A binder for this site faces a mixed surface: aromatic side chains on a set of strands, flanked by acidic and basic residues. It must cover the rings while accommodating the charges. The target is a cold-shock domain (CSD)-containing protein from Vigna, possibly just one domain of it, and the binder is a nanobody. All structures and outcomes here are computed, and none has been tested experimentally.

Target: MADTPRSKGTVKWFNQDKGFGFITPQDGSSDVFVHYTAIRSDGYRSLTDGQSVEYLIVYENDGRPSAVDVTLATTGDVTSATTGEVTPATTGEVTPAV

Starting nanobody: QVQLQESGGGLVQAGGSLRLSCAASGRSFRIINMGWYRQAPGKERELVATIDSNGGTRYADSVRGRFTIARDNAKNTVYLQMNSLNPEDTAVYYCNAFVWDTSRREYYDYWGQGTQVTVSS

Here is the predicted structure of the unmutated complex.
Amino acid sequence: MADTPRSKGTVKWFNQDKGFGFITPQDGSSDVFVHYTAIRSDGYRSLTDGQSVEYLIVYENDGRPSAVDVTLATTGDVTSATTGEVTPATTGEVTPAV
Amino acid sequence: QVQLQESGGGLVQAGGSLRLSCAASGRSFRIINMGWYRQAPGKERELVATIDSNGGTRYADSVRGRFTIARDNAKNTVYLQMNSLNPEDTAVYYCNAFVWDTSRREYYDYWGQGTQVTVSS
Repeated sequence: MADTPRSKGTVKWFNQDKGFGFITPQDGSSDVFVHYTAIRSDGYRSLTDGQSVEYLIVYENDGRPSAVDVTLATTGDVTSATTGEVTPATTGEVTPAV
Repeated sequence: QVQLQESGGGLVQAGGSLRLSCAASGRSFRIINMGWYRQAPGKERELVATIDSNGGTRYADSVRGRFTIARDNAKNTVYLQMNSLNPEDTAVYYCNAFVWDTSRREYYDYWGQGTQVTVSS
């Protein structure tokens, strides 16, 4: 049976110390939060900045979108993106590797 | 706007214990991740422990097994139980909260003013 259509996007950044990050959707919609527990993996649950991923979107009660069932794209479409990162907050900083 | 209030710091002898608290207050926010960072004189601020909204915890290697982070969701408060303290734990401890602002629909990162922990030999 066909499953729910999966969204596609690129990892904007992922902070291994905090265990979360953001995905930039391919369709240009707002960045989507991803927690390490949402990454489908047999072992190591992490993402690399610039990775192409597929995922499902769920919405929290407050309307916050989150990614679930995140898998790596199997094509060679991954760009080694070096993206300038503006911190999501006024003080603390999560800087992806350049 | 979210405000963070730390408490529980102070002077303690080596081998002793302290419990830090950090309460987040404000309107229209949801805590995504909270944690403790510390900065000793002449050093960079470093991770101590974090806890996410699902209860997942992360610890710096230097404190694993000695420190425990816990959360009280009803009070938007995080606690750091620090056992078996040694002089190298002396630092200003800062509370951090990463939040979702439900009215603005944006993420914000907040820091407390810091609380001093001093461990004497």

Numbering runs sequentially along each chain, without an antibody scheme. Each trial alters the reference, meaning the best design so far, and is compared with it. All substitutions are in the binder.

Problem. Does the binder bind better with R30→S and R58→Y?

Solution. Yes, it is predicted to, and both are kept. In CDR1, position 30 trades a salt bridge with target D62 for a hydrogen bond. In CDR2, Y58 still rests against target D17 but gives up arginine's contacts with target Q16 and Y36. The pose shifts, adding hydrogen bonds from binder Y37 to target K18 and from binder W100 to the target D62 backbone. This trial alone cannot divide the credit.

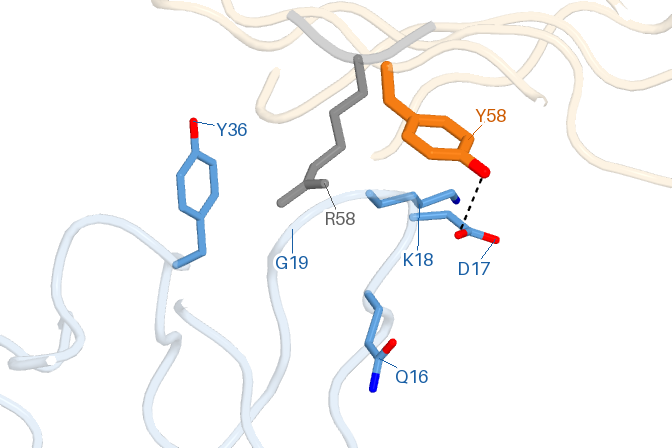
R58→Y near target Q16, D17 and K18, with the old side chain gray, the new one orange and the target blue. Here and below, any dashes link polar atoms that lie close in one sampled model; the text counts only contacts that most of the models share.

Problem. Should we expect Y58→R to leave binding intact, or change it?

Solution. Change it for the worse, in the model, so Y58 stays. Arginine hydrogen-bonds to the backbone of target Q16 and D17, and binder D109 gains a salt bridge with target K18, but the Y37 bond to that lysine disappears. The reversal shows that tyrosine matters in its own right, perhaps by seating the binder well against this loop.

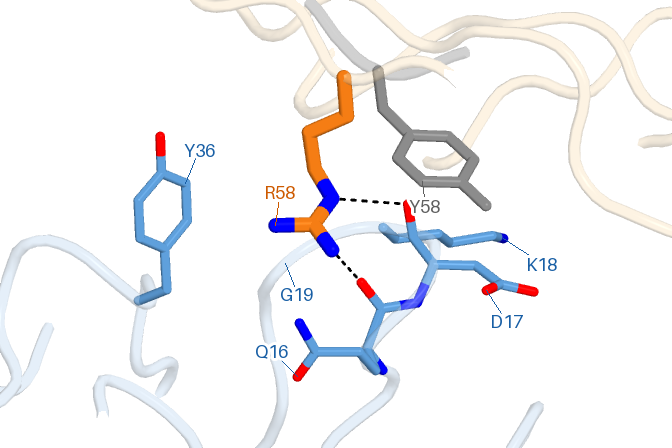
Y58→R near target Q16, D17 and G19.

Problem. How is binding affected by G56→F and T102→I?

Solution. Positively, by prediction, and both join the reference. F56 in CDR2 reaches target T37, where glycine had no steady contact. I102 in CDR3 rests against target D62, which threonine only grazed. Added nonpolar contact may explain the gain, though neither substitution is isolated.

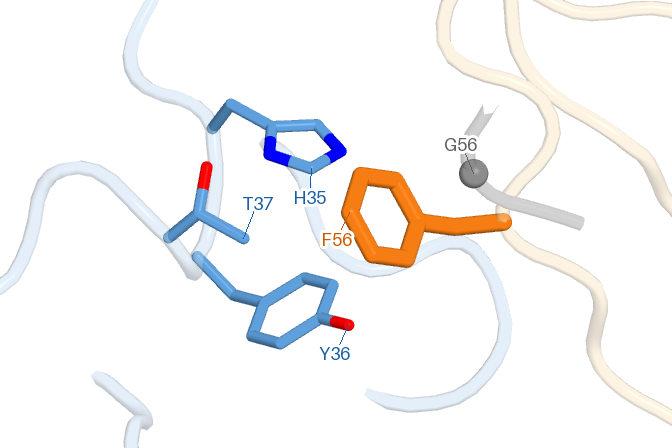
G56→F near target H35, Y36 and T37.

Problem. Is Y107→S a gain or a loss for binding?

Solution. A predicted loss, so it is dropped. This CDR3 tyrosine lies against target F22, F33 and R64, whereas serine scarcely reaches F22. New contacts elsewhere apparently cannot replace a broad ring covering this patch.

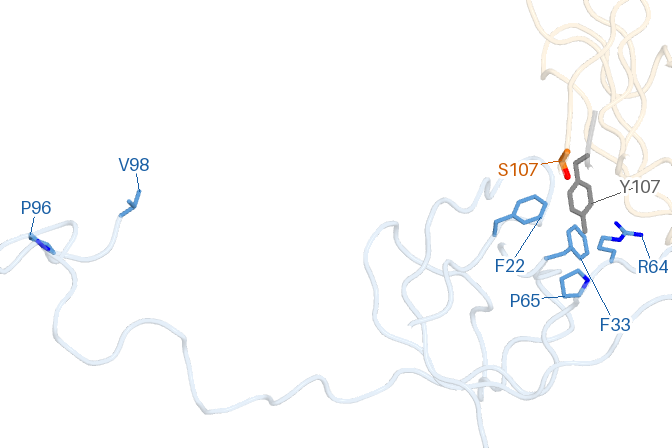
Y107→S near target F22, F33 and R64.

Problem. Do S30→D and F98→Y improve binding?

Solution. No, predicted binding is worse, and the reference stands. Y98 in CDR3 adds target W13 to phenylalanine's contacts with target F20 and F22. However, D30 replaces a hydrogen bond with a negative charge beside target D62. Repulsion is a plausible cause, but the pair leaves that unproven.

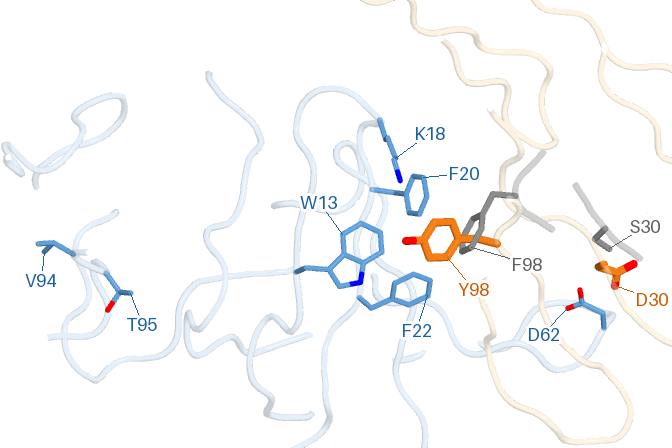
F98→Y and S30→D with target W13, F20, F22 and D62.

Problem. Should N33→V and Y58→I preserve binding, or change it?

Solution. They are predicted to weaken it greatly, and neither is kept. V33 in CDR1 touches target F20, as asparagine did. I58 only brushes the target loop from Q16 to G19, and binder Y37 loses its bond to target K18, although binder N96 and D109 engage that lysine. Poorer seating at 58 may contribute.

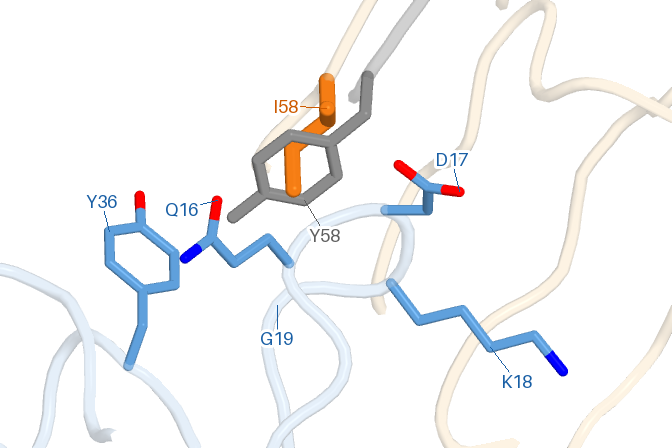
Y58→I near target Q16, D17, K18 and G19.

Problem. What does Y58→W do to binding?

Solution. The predicted effect is strongly negative, so tyrosine remains. The model finds no dependable placement for the variant, leaving no contacts to compare. Aromatic character alone seems insufficient beside target D17, and the larger ring system may not fit.

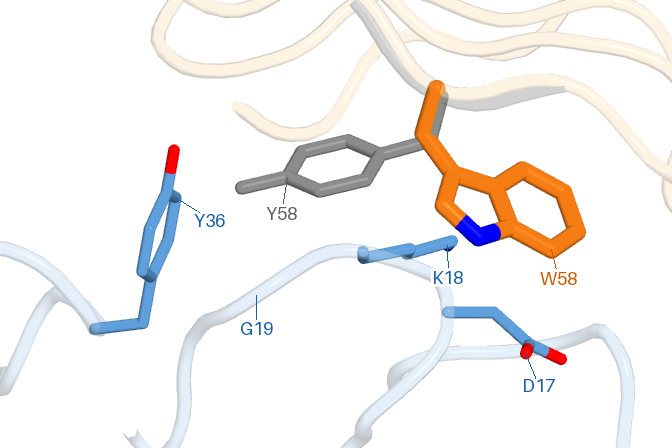
Y58→W, laid onto the earlier design's pose, near target D17, K18 and Y36.

Problem. Would you call N33→V with T50→R a gain or a loss?

Solution. A large computed loss, and both are discarded. V33 retains contact with target F20. In CDR2, T50 hardly touched target D17 and K18, while arginine hydrogen-bonds to both backbones and presses against K18. The contacts do not explain the loss, though a positive charge beside lysine could be costly.

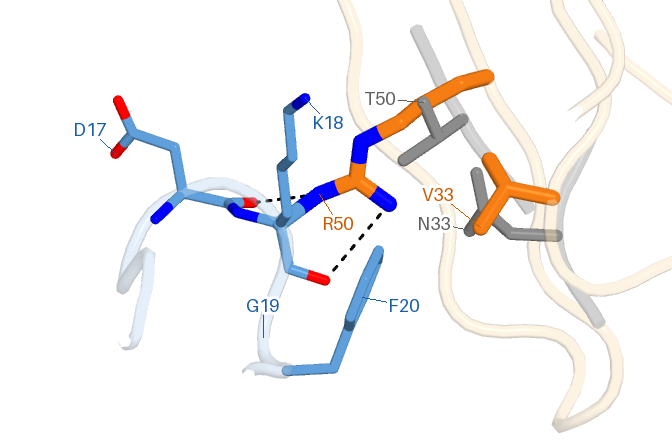
T50→R and N33→V with target D17, K18 and F20.

Problem. Is binding better with S30→V and D109→S?

Solution. No, the prediction is far worse, and the reference is unchanged. Valine cannot make serine's side-chain hydrogen bond to target D62, while D109 in CDR3 had no steady target contact to lose. With no reliable pose for the variant, the cause stays open.

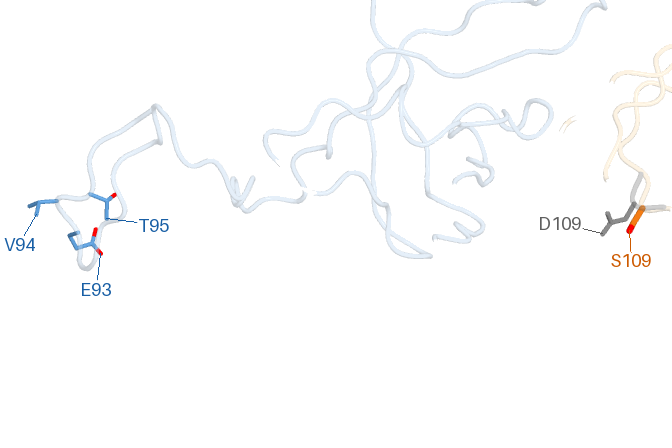
D109→S near target E93, V94 and T95.

Problem. Should we expect Y107→N to leave binding intact?

Solution. No, modelled binding falls sharply, so Y107 stays. Asparagine keeps contact with target F22 but loses target F33 and R64. Like serine, it appears too small to span the patch.

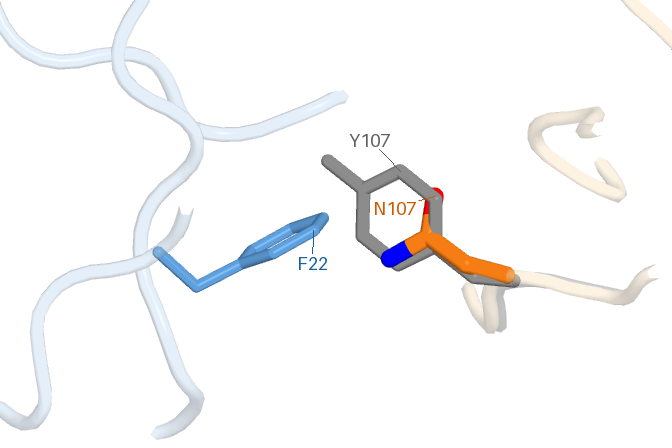
Y107→N near target F22, with the old binder laid onto the new pose.

Problem. How do T50→G and Y58→H affect binding?

Solution. Hardly at all, by prediction, so the reference stands. Glycine gives up threonine's marginal contacts, and H58 lies against target D17 and K18. Histidine's flat ring may stand in for tyrosine, at least alongside G50.

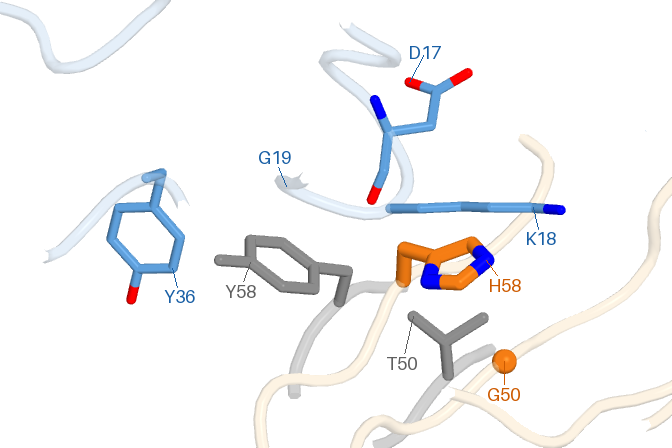
Y58→H and T50→G near target D17, K18 and G19.

Problem. Does F98→L count as a gain or a loss?

Solution. A modelled loss, and it is not kept. Leucine touches target F20 and F22 just as phenylalanine does, so the contacts offer no clear explanation. Being hydrophobic is evidently not enough here.

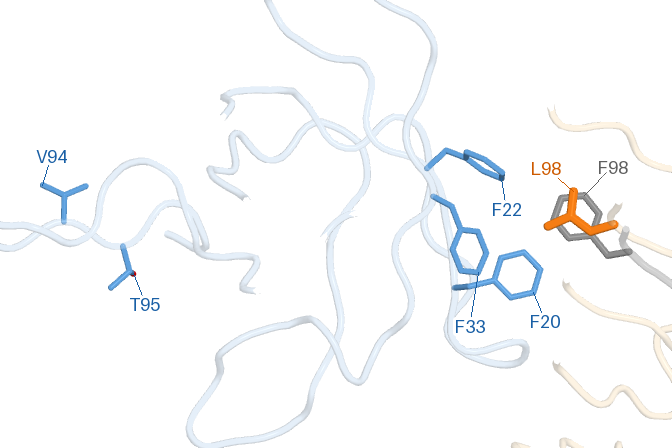
F98→L near target F20, F22 and F33.

Problem. Does the binder do better with N33→G?

Solution. No, predicted binding is worse, so N33 remains. Removing the side chain removes its contact with target F20, probably leaving that ring less covered. Glycine may also loosen CDR1.

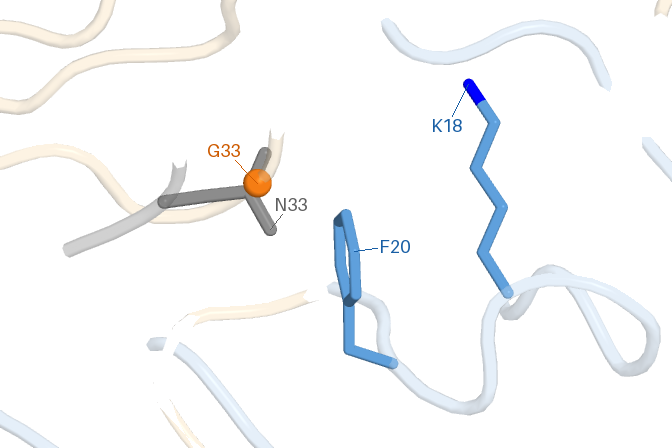
N33→G near target K18 and F20.

Problem. Will I102→N and Y107→Q leave binding intact, or change it?

Solution. The model has them making it much worse, and both are dropped. The original residues cover target D62 and the patch of F22, F33 and R64, respectively, and the variant has no trustworthy pose. The result fits the earlier losses at 107, but the share due to 102 is unknown.

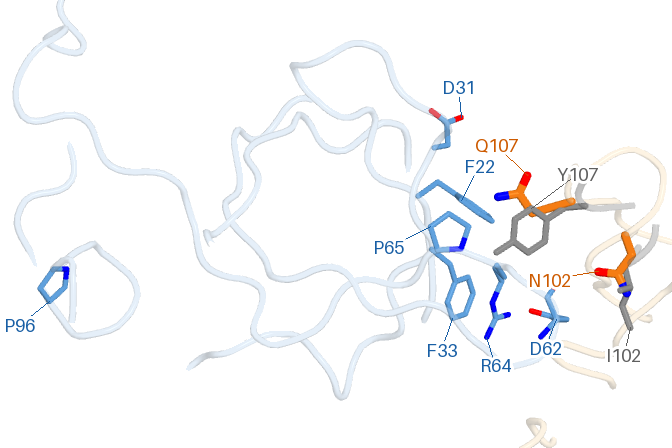
Y107→Q and I102→N with target F22, F33, D62 and R64.

Problem. How does binding respond to Y58→Q?

Solution. Very negatively, in the prediction, so Y58 stays. Glutamine only grazes target D17, and the bond from binder Y37 to target K18 vanishes, as with arginine and isoleucine. A ring of moderate size seems best at supporting this arrangement.

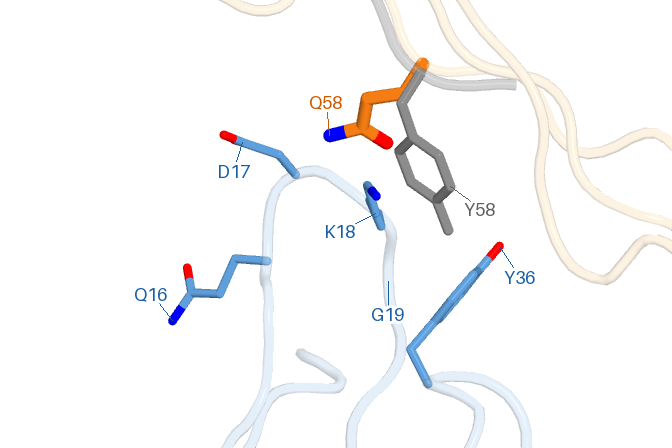
Y58→Q near target Q16, D17 and K18.

Problem. Is F98→E a gain or a loss?

Solution. A predicted gain, and this variant becomes the reference. Glutamate keeps contact with target F20 and F22, adds target W13 and forms a salt bridge with target K18. As the pose shifts, binder L47 and N96 also engage K18 and binder W100 reaches target P65, while binder D52 loses its hydrogen bond to target H35. Glutamate's methylenes probably cover the rings while its charge pairs with the lysine, which leucine cannot do.

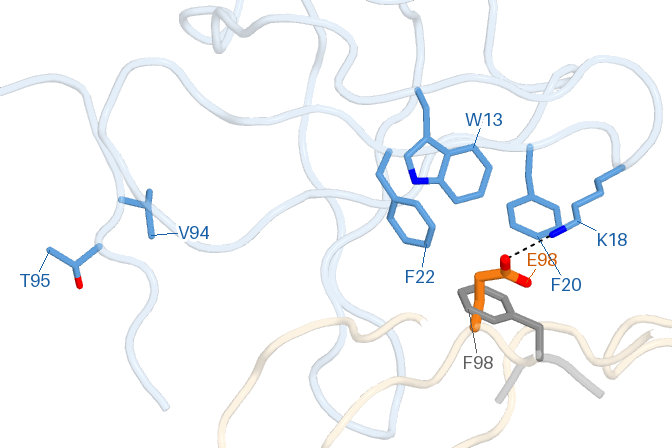
F98→E near target W13, K18, F20 and F22.

Problem. Does Y107→R make binding better?

Solution. No, it is computed to be far worse, and tyrosine is retained. Y107 now touches target F22, D31, V32, F33, R64 and P65. In a different pose, arginine gains a salt bridge with target E60 and a hydrogen bond to target S66, but loses much of that coverage and sits near the positive target R64. Polar bonds seem a poor exchange for the ring.

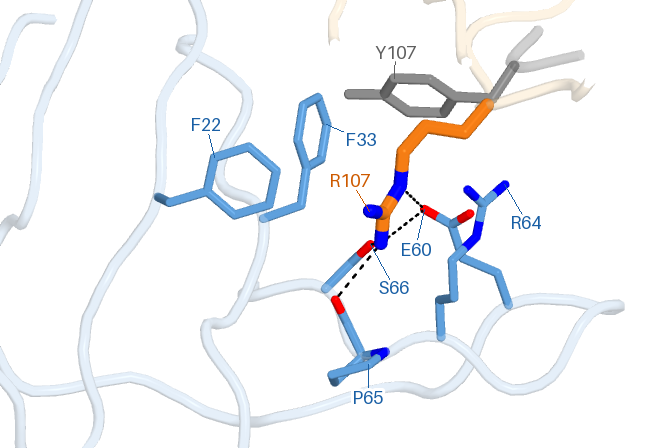
Y107→R near target F33, E60, R64 and S66, with the old binder laid onto the new pose.

Problem. Should we expect T50→I and F56→A to change binding?

Solution. Yes, a steep decline is predicted, and neither is kept. In this reference T50 rests against target K18, while F56 no longer has a steady target contact. The variant cannot be placed with confidence, so neither crowding at 50 nor the missing ring at 56 can be singled out.

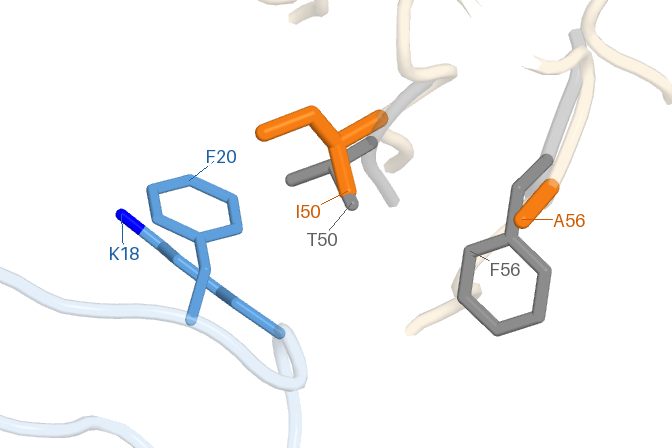
T50→I and F56→A with target K18 and F20.

Problem. How is binding affected by S30→K?

Solution. Very negatively, by prediction, so serine stays. Lysine turns the hydrogen bond with target D62 into a salt bridge, but binder I102 loses its contact with that aspartate. The longer side chain may disturb the local fit more than the charge pair repays.

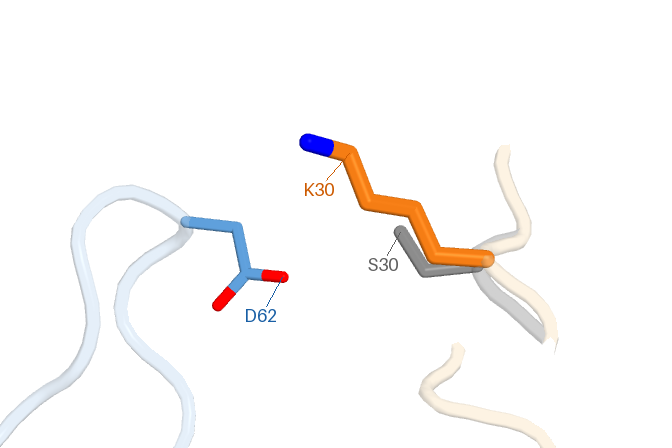
S30→K near target D62, with the old binder laid onto the new pose.

The best design overall carries R30→S, G56→F, R58→Y, F98→E and T102→I. It is predicted to bind far better than the starting nanobody, with moderate confidence in the modelled interface.

Final nanobody: QVQLQESGGGLVQAGGSLRLSCAASGRSFSIINMGWYRQAPGKERELVATIDSNGFTYYADSVRGRFTIARDNAKNTVYLQMNSLNPEDTAVYYCNAEVWDISRREYYDYWGQGTQVTVSS

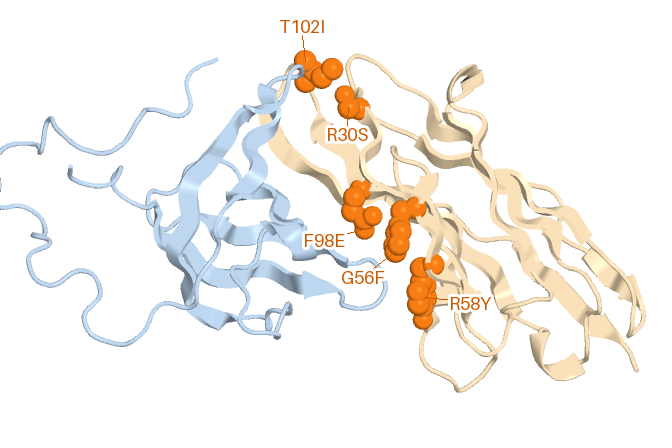
The final complex, with the target pale blue, the binder pale orange and side chains that differ from the start as orange spheres.

The predictions favor a binder that covers the target's aromatic face and surrounds target K18. On the binder, that means tyrosine at 107 across target F22, F33 and R64, with I32 alongside and N33 against target F20. Glutamate at 98 both touches the rings and pairs with K18, supported by binder Y37, L47, T50 and N96. Position 58 prefers a moderate ring against target D17: tyrosine, or possibly histidine. Around target D62, the favored arrangement is a small hydrogen-bonding serine at 30, with W100 and I102 close by.

The predictions argue against replacing Y107 with a polar or charged side chain, putting tryptophan or a non-aromatic residue at 58, and introducing leucine at 98, glycine at 33 or lysine at 30. They favor a new salt bridge only where the surrounding contacts survive.